Target: ER membrane protein complex subunit 2, from Mortierellaceae.

Target sequence: MGLPSEAISALVKYLDINYTDFEGWLQLADLYLDELTYAQAAFCMEEVLMLQPQNHIFHLKYAEILYTQDNFQLALKQFCRVVELCRDHVRGLYGIKMCASRLLKAAPSKDAAAATSHEDLEAMDLLATERLIALYGAPGAAAESSKVAATKWIEIQ

Starting minibinder sequence: SDPVLEAMLEEVEELGTPQAVGRFRMYVSRFNELDPDDPMDREEQEMVFAKAEYLLAAVRAAN

Backbone model:
Amino acid sequence: MGLPSEAISALVKYLDINYTDFEGWLQLADLYLDELTYAQAAFCMEEVLMLQPQNHIFHLKYAEILYTQDNFQLALKQFCRVVELCRDHVRGLYGIKMCASRLLKAAPSKDAAAATSHEDLEAMDLLATERLIALYGAPGAAAESSKVAATKWIEIQ
Amino acid sequence: SDPVLEAMLEEVEELGTPQAVGRFRMYVSRFNELDPDDPMDREEQEMVFAKAEYLLAAVRAAN
């Protein structure tokens, strides 16, 4: 069936009744992502997280959708949740650094309603950098030449 | 237990379909599972509260 609007409509009706089926919400999120409707995909992932709040994979997916919407403050918080649930999650750590960079560059220094201060953003970035460097230096990590390159990239961020 | 959320639930119970009531109760349950003294949990509580407000608005609009 190559009719995504029919698939979306059917799944929405199903989930109105079967709202505890988190796999259904995941399928709907993917259908919305295929249509580039990120706000609707984010809504679906929020429902998934109501049902599966301890799964770092779903927090990561939600964070990535929020990042695509330029919602860097919420994305940062979700990437932090990923790392809290899975300490050395590489994509989560890079997500923190990406969000912190965007928030530090985009802000024109208006602190009146700031949710995360520049000091806190810099601290989060530093912590993520330290963890990434430690991961690439750990026994059994990537090949030695890859460790050197990755460490240099992390340090200049 | 948040008294604002409890008041919202009472309104949803009066006006909503059984599915809306069940879903709202799920939001209240999630909110109550979170520790308001943990900054990350407090942020999730705000998201849950916003979803509860959205659902109540939808219930009101249907009536």

All structures and binding outcomes described here come from computational prediction, and none is measured.

## Design 1: G22W

G22, in the binder's second helix, only grazes target Y19. After G22W, the binder is predicted to bind far more loosely than its parent, the starting design. The variant cannot be placed reliably on the target. Glycine has no side chain, and the space beside Y19 may be too narrow for an indole ring.

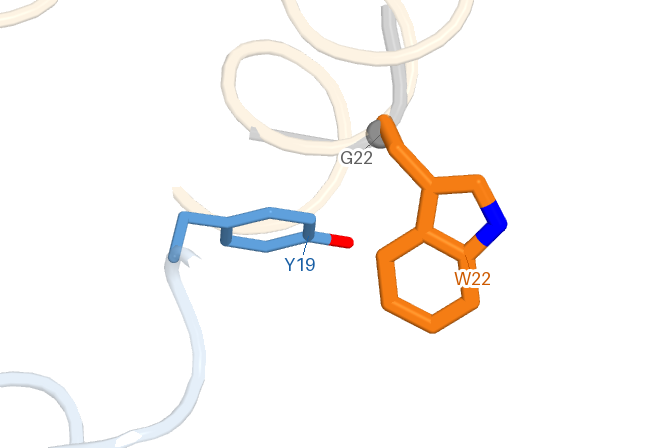
G22W beside target Y19, with the old side chain in gray, the new one in orange and target residues in blue. Throughout, dashed lines are the polar contacts of just the one model drawn; some don't hold up in repeat predictions, and the text doesn't count them.

## Design 2: L15K

L15, in the binder's first helix, makes no consistent contact with the target. L15K yields a binder predicted to be about equivalent to the parent, and is not retained. The lysine also stays clear of the target, which probably explains why the added charge matters little.

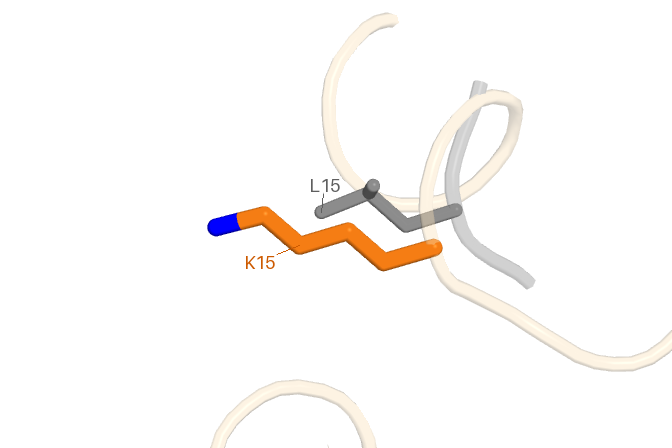
L15K, with no target residue near enough to be drawn.

## Design 3: Q19R and Y27T

Both substitutions lie in helix 2. Binder Q19 brushes target D16, I17 and Y19, while Y27 hydrogen-bonds to target E47 and lies against E47 and M50. Together, the changes are predicted to hurt binding severely, and no dependable binding mode emerges. Threonine lacks the reach and broad face of tyrosine and is less suited to a helix, although Q19R may share the blame.

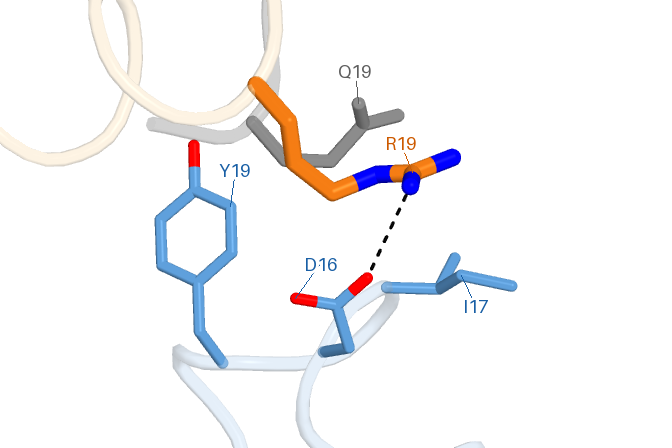
Q19R with target D16, I17 and Y19.

## Design 4: R30Y and K51R

Binder R30, in helix 2, rests on target M50 and P53, near the like charge of R81. K51, in helix 3, lies against target E46, E47 and M50 and forms salt bridges with the glutamates. For the R30Y/K51R variant, predicted binding is much weaker than the parent's.

Y30 still meets M50 and P53. R51 keeps the salt bridges and gains side-chain and backbone contact with target F43, but leaves M50. Binder M26 also loses target Y19 and M50. Poorer coverage of M50 may outweigh the gains, though neither substitution is isolated.

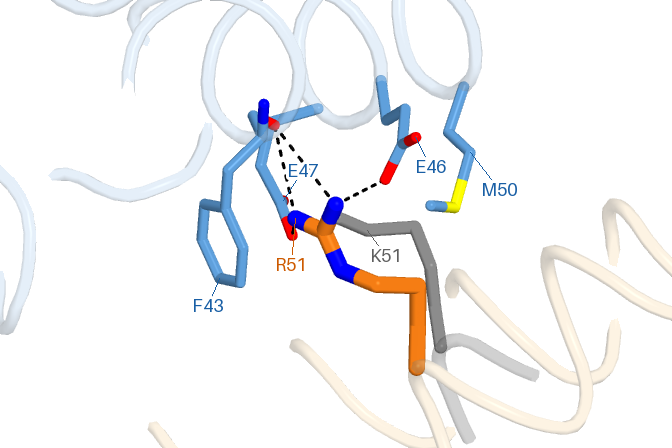
K51R with target F43, E46, E47 and M50.

## Design 5: M40W

M40, near the start of binder helix 3, sits against target C80 and R81. Predicted binding under M40W is impaired. The tryptophan keeps these partners and reaches E84, and binder R30 no longer lies near R81. The contacts do not explain the decline, but a large, rigid ring may be awkward at this partly charged surface.

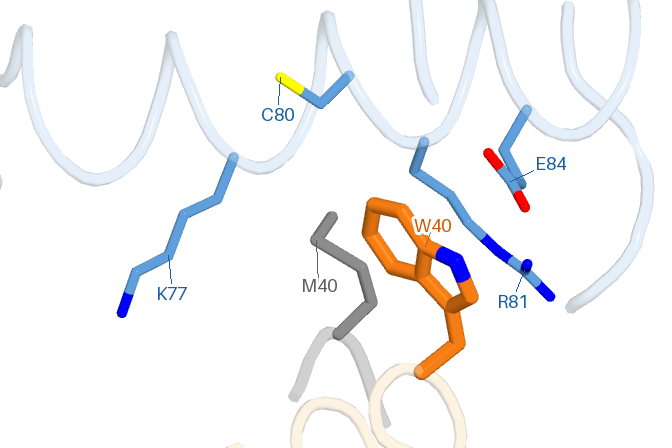
M40W with target K77, C80, R81 and E84.

## Design 6: M26R and E44A

Binder M26, in helix 2, nestles against target Y19, M50 and L51, whereas E44, in helix 3, scarcely reaches P53. After M26R and E44A, the binder is expected to bind much more loosely.

R26 retains only L51, and A44 has no lasting contact. Binder Q19 settles against target I17, but R23 loses its salt bridge to target E47. A charged group on this largely nonpolar patch is the likelier cause, though E44A cannot be excluded.

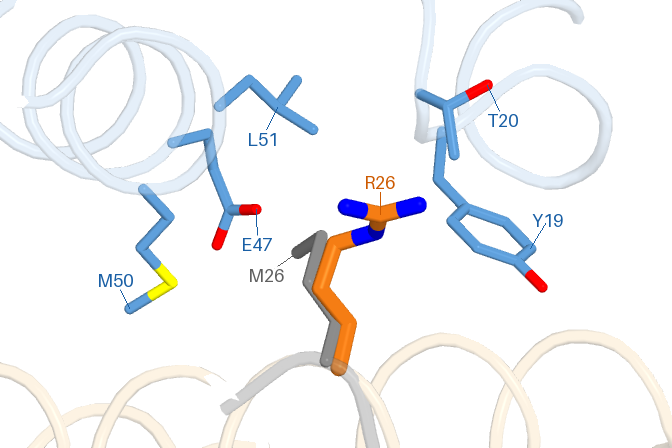
M26R with target Y19, T20, E47, M50 and L51.

## Design 7: R30Q and V48T

Binder R30 contacts target M50 and P53, and V48, in helix 3, also leans on M50. R30Q and V48T together yield a far looser binder in the prediction, with an uncertain position on the target. Glutamine shortens one neighbor of M50 and threonine makes another more polar, so the nonpolar cover over this methionine may suffer.

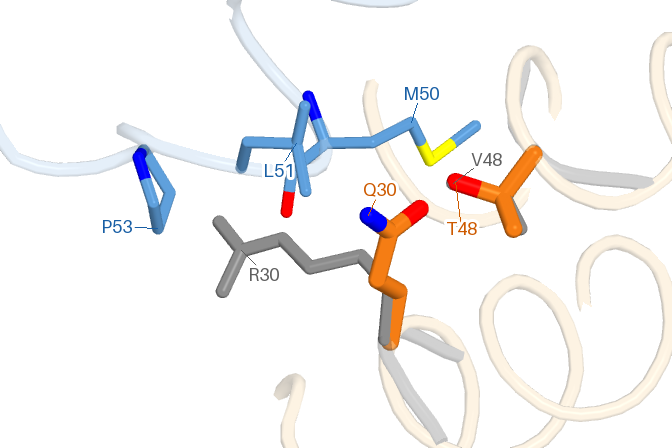
R30Q and V48T near target M50, L51 and P53, with the variant superposed on the parent's pose.

## Design 8: Y27L and Y54F

Binder Y27 spans target E47 and M50, hydrogen-bonding to the former, and Y54, in helix 3, lies against target F43. This pair of substitutions greatly harms predicted binding, leaving no well-defined complex. Phenylalanine keeps the ring at position 54, whereas leucine removes both ring and hydroxyl at position 27. As with Y27T, loss of that tyrosine is a plausible but unisolated cause.

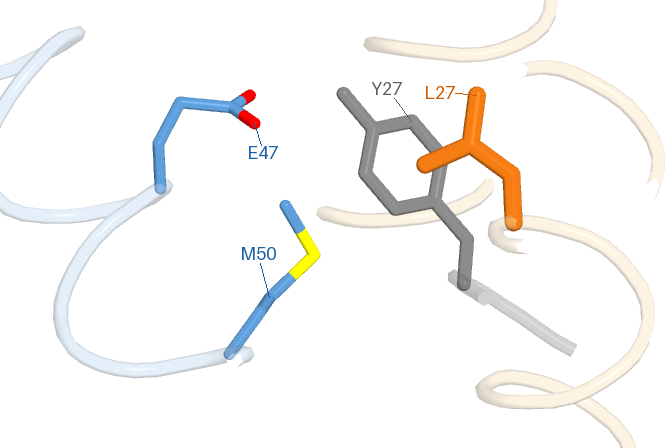
Y27L with target E47 and M50.

## Design 9: R30L and D41E

Binder R30 lies over target M50 and P53, and D41, in helix 3, is in marginal contact with target R81. The R30L/D41E variant has much weaker computed binding than the parent, and its placement is unresolved. Tyrosine, glutamine and leucine at position 30 all accompany large losses. The arginine may be useful despite its proximity to R81, but each replacement comes with a second substitution.

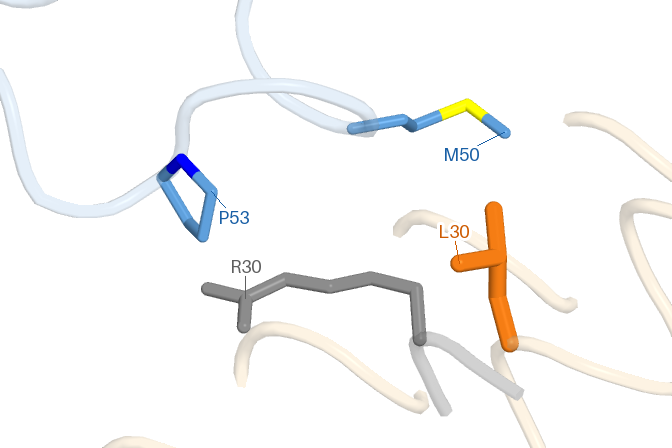
R30L with target M50 and P53.

## Design 10: M47N

Binder M47, in helix 3, presses against target E46. Predicted binding under M47N is improved, and this design becomes the parent.

N47 only skims target E46, Y62 and L74, and the binder shifts. Binder D41 gains a salt bridge to K77, E43 a hydrogen bond to N71, and Q19 a contact with I17. M26 leaves target Y19, and R30 moves away from P53 and the like-charged R81. The benefit seems indirect: a shorter, polar side chain may let helix 3 settle where its acidic residues find better partners.

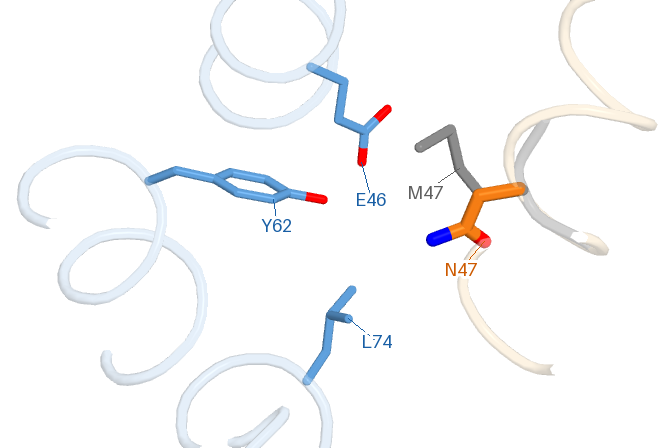
M47N with target E46, Y62 and L74, with the previous binder superposed on the new pose.

## Design 11: R23N and M26Q

In helix 2 of the new parent, R23 lies against target Y19 and W25 and forms a salt bridge with E47, while M26 contacts target M50 and L51. After R23N and M26Q, the binder likely binds far more loosely. The prediction settles on no trustworthy arrangement. Asparagine lacks arginine's length and charge, and glutamine brings a polar amide to a hydrophobic patch, so either could be responsible.

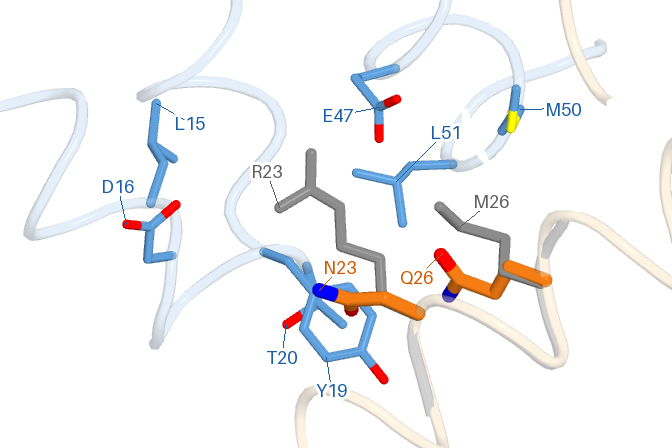
R23N and M26Q near target L15, D16, Y19, T20, E47, M50 and L51, with the variant superposed on the parent's pose.

## Design 12: R23L

Here binder R23, the partner of target Y19, W25 and E47, is replaced alone. R23L yields a much looser predicted binder that cannot be docked with confidence. Leucine offers nonpolar surface but cannot form the salt bridge. The site appears to need a long, cationic side chain that can lie along aromatic rings while pairing with a carboxylate.

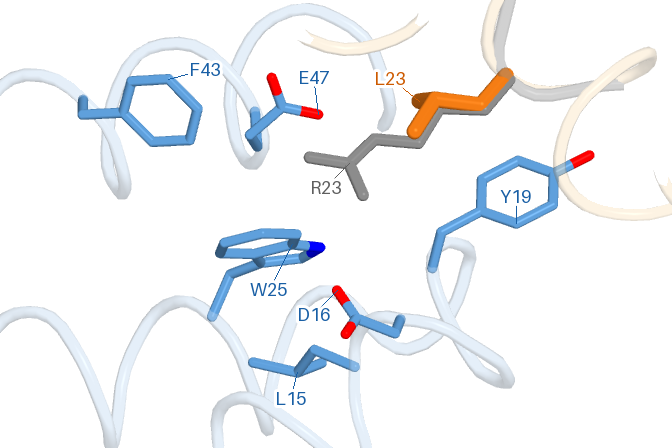
R23L near target L15, D16, Y19, W25, F43 and E47, with the variant superposed on the parent's pose.

## Design 13: D41T

Binder D41 forms a salt bridge with target K77. D41T makes little difference to predicted binding, and the parent is kept. Threonine makes only glancing contact with K77. The salt bridge therefore seems dispensable, as exposed ion pairs often are when water competes for both charges.

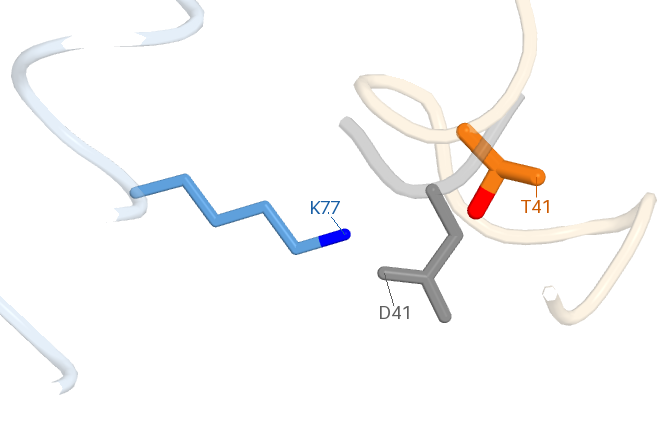
D41T with target K77.

## Design 14: E43D and K51R

Binder E43, in helix 3, hydrogen-bonds to target N71 and touches L74. K51 lies against target F43, E46 and M50, hydrogen-bonds to the F43 backbone and pairs with E46 and E47. For the E43D/K51R variant, predicted binding falls far below the parent's.

The shorter D43 has no stable partner, while R51 keeps the lysine's polar interactions. The binder shifts: Q19 leaves target I17, M40 and D41 leave K77, R30 regains P53, and M40 moves to R81 and E84. This partly resembles the pose before M47N. Both designs containing K51R fare poorly, hinting that the bulkier guanidinium disturbs the fit, but neither isolates it.

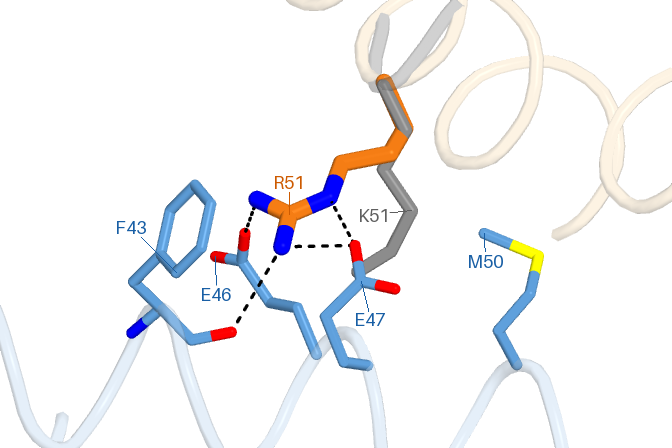
K51R with target F43, E46, E47 and M50, with the parent superposed on the new pose.

## Design 15: E43I

Binder E43, which contacts target N71 and L74, is now changed alone. Predicted binding under E43I is preserved, and the substitution is not carried forward. Isoleucine gives up the hydrogen bond and instead meets A114 in a target loop. Either that contact compensates or the bond contributes little, so its loss alone is unlikely to explain design 14.

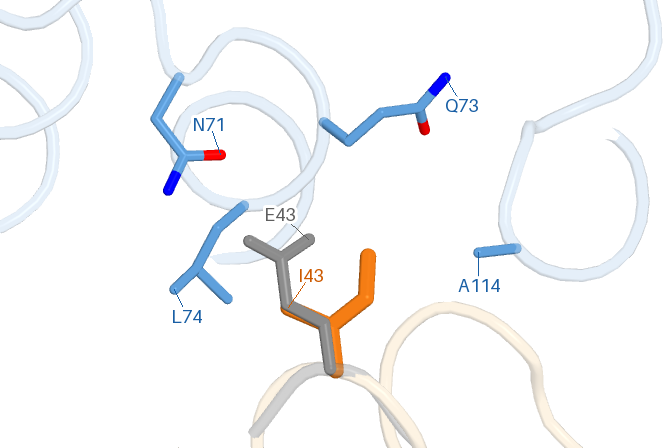
E43I with target N71, Q73, L74 and A114.

## Design 16: R23I and K51M

Binder R23 and K51 both form salt bridges with target E47. R23 also contacts Y19 and W25, and K51 engages F43, E46 and M50. After R23I and K51M, predicted binding is far looser, and no credible pose is found. Both replacements are uncharged, probably leaving the target glutamates without their partners. Since R23L is very damaging alone, the cost of K51M remains unknown.

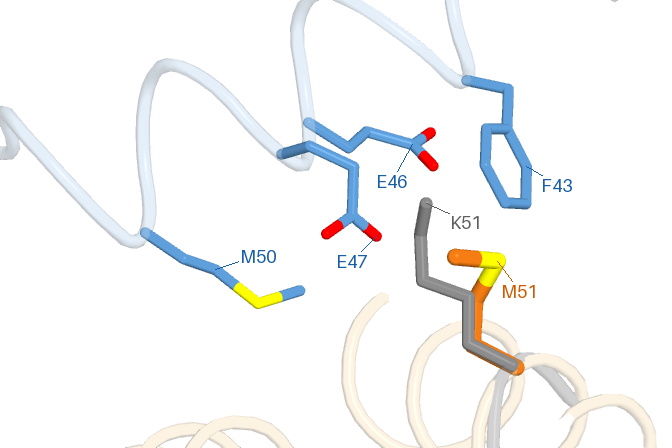
K51M near target F43, E46, E47 and M50, with the variant superposed on the parent's pose.

## Design 17: M40A and A58G

In the parent, binder M40 rests against target L76, K77 and T116, while A58, later in helix 3, has no regular target contact. M40A and A58G yield a tighter predicted binder, which becomes the parent.

A40 sits against L74 and K77, and G58 remains off the interface. A small side chain at position 40 may allow a closer approach, consistent with the decline under M40W in the earlier pose. A contribution from A58G cannot be ruled out.

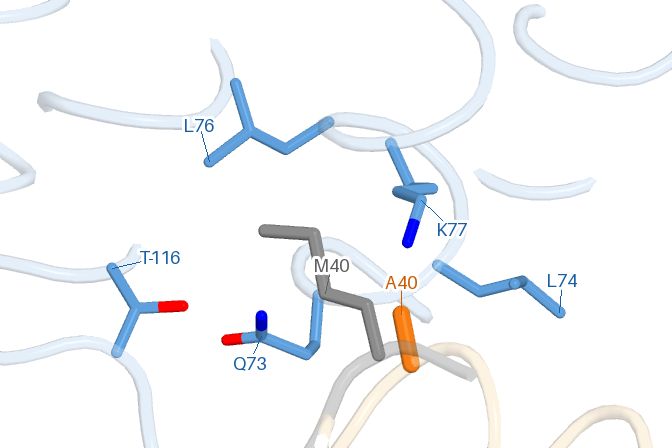
M40A with target Q73, L74, L76, K77 and T116.

## Design 18: P39A and N63Q

Binder P39, at the start of helix 3, touches target A114, and the C-terminal N63 makes no persistent contact. Together, P39A and N63Q help predicted binding, and both are carried forward.

A39 keeps the contact and adds a backbone-to-backbone hydrogen bond with A114, while Q63 stays unengaged. Unlike proline, alanine has a backbone NH, which could account for the new bond. P39A is thus the likelier contributor, though it is not tested alone.

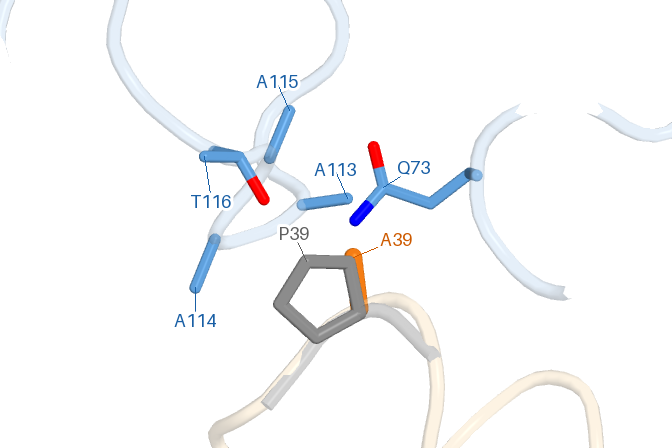
P39A with target Q73, A113, A114, A115 and T116.

## Design 19: Q19A and M26E

Binder Q19 lies against target I17 and Y19, and M26 against target M50 and L51. The Q19A/M26E variant is predicted to bind much more weakly than the parent.

The binder adopts a different pose, in which A19 meets target L36 and E26 has no consistent partner. A carboxylate probably suits the hydrophobic patch poorly, in line with the losses accompanying M26R and M26Q, though trimming Q19 may also matter.

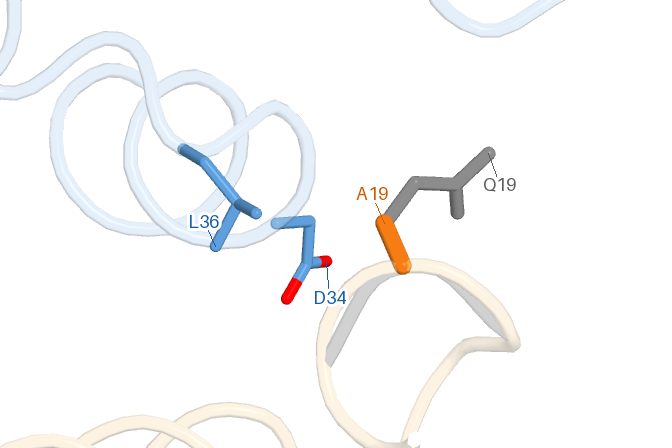
Q19A with target D34 and L36, with the parent superposed on the new pose.

## Final design and target preferences

The best design is design 18, which carries P39A, M40A, M47N, A58G and N63Q. Its predicted binding is far better than that of the starting design, and its interface is modelled with confidence.

Final sequence: SDPVLEAMLEEVEELGTPQAVGRFRMYVSRFNELDPDDAADREEQENVFAKAEYLLAGVRAAQ

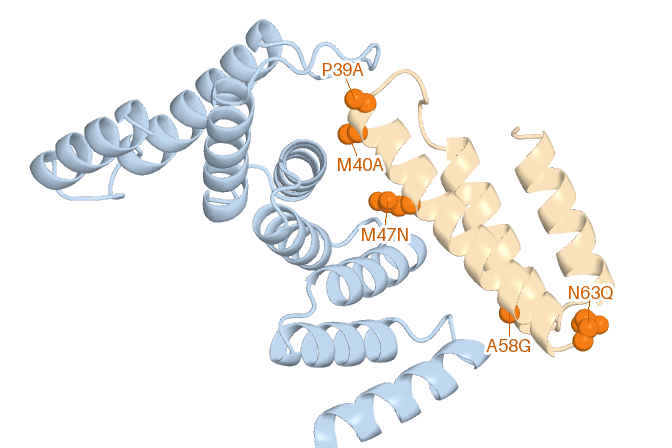
The final complex, with the target in pale blue, the binder in pale orange and side chains that differ from the start as orange spheres.

The predictions favor long, cationic side chains facing the target's acidic residues. Binder R23 pairs with target D16 and E47 while lying along Y19 and W25, and K51 pairs with E46 and E47 and bonds to the F43 backbone. Around target M50, they favor nonpolar cover from binder M26, the ring of Y27 and the stem of R30, with the Y27 hydroxyl bonded to E47. Binder Q19 extends this surface to target I17 and Y19. Of these positions, only R23 is tested by a single substitution.

Along helix 3, the predictions favor smaller residues: asparagine at 47, alanine at 40 against target L74 and K77, and alanine at 39 for backbone bonding to A114. Binder D38 and D41 pair with K77 and E43 bonds to N71, but positions 41 and 43 tolerate threonine and isoleucine, respectively.

The predictions argue against tryptophan at binder position 22 or 40 and against removing R23. On the weaker evidence of paired substitutions, they also disfavor polar or charged residues at 26, replacement of Y27 or R30, and arginine at 51.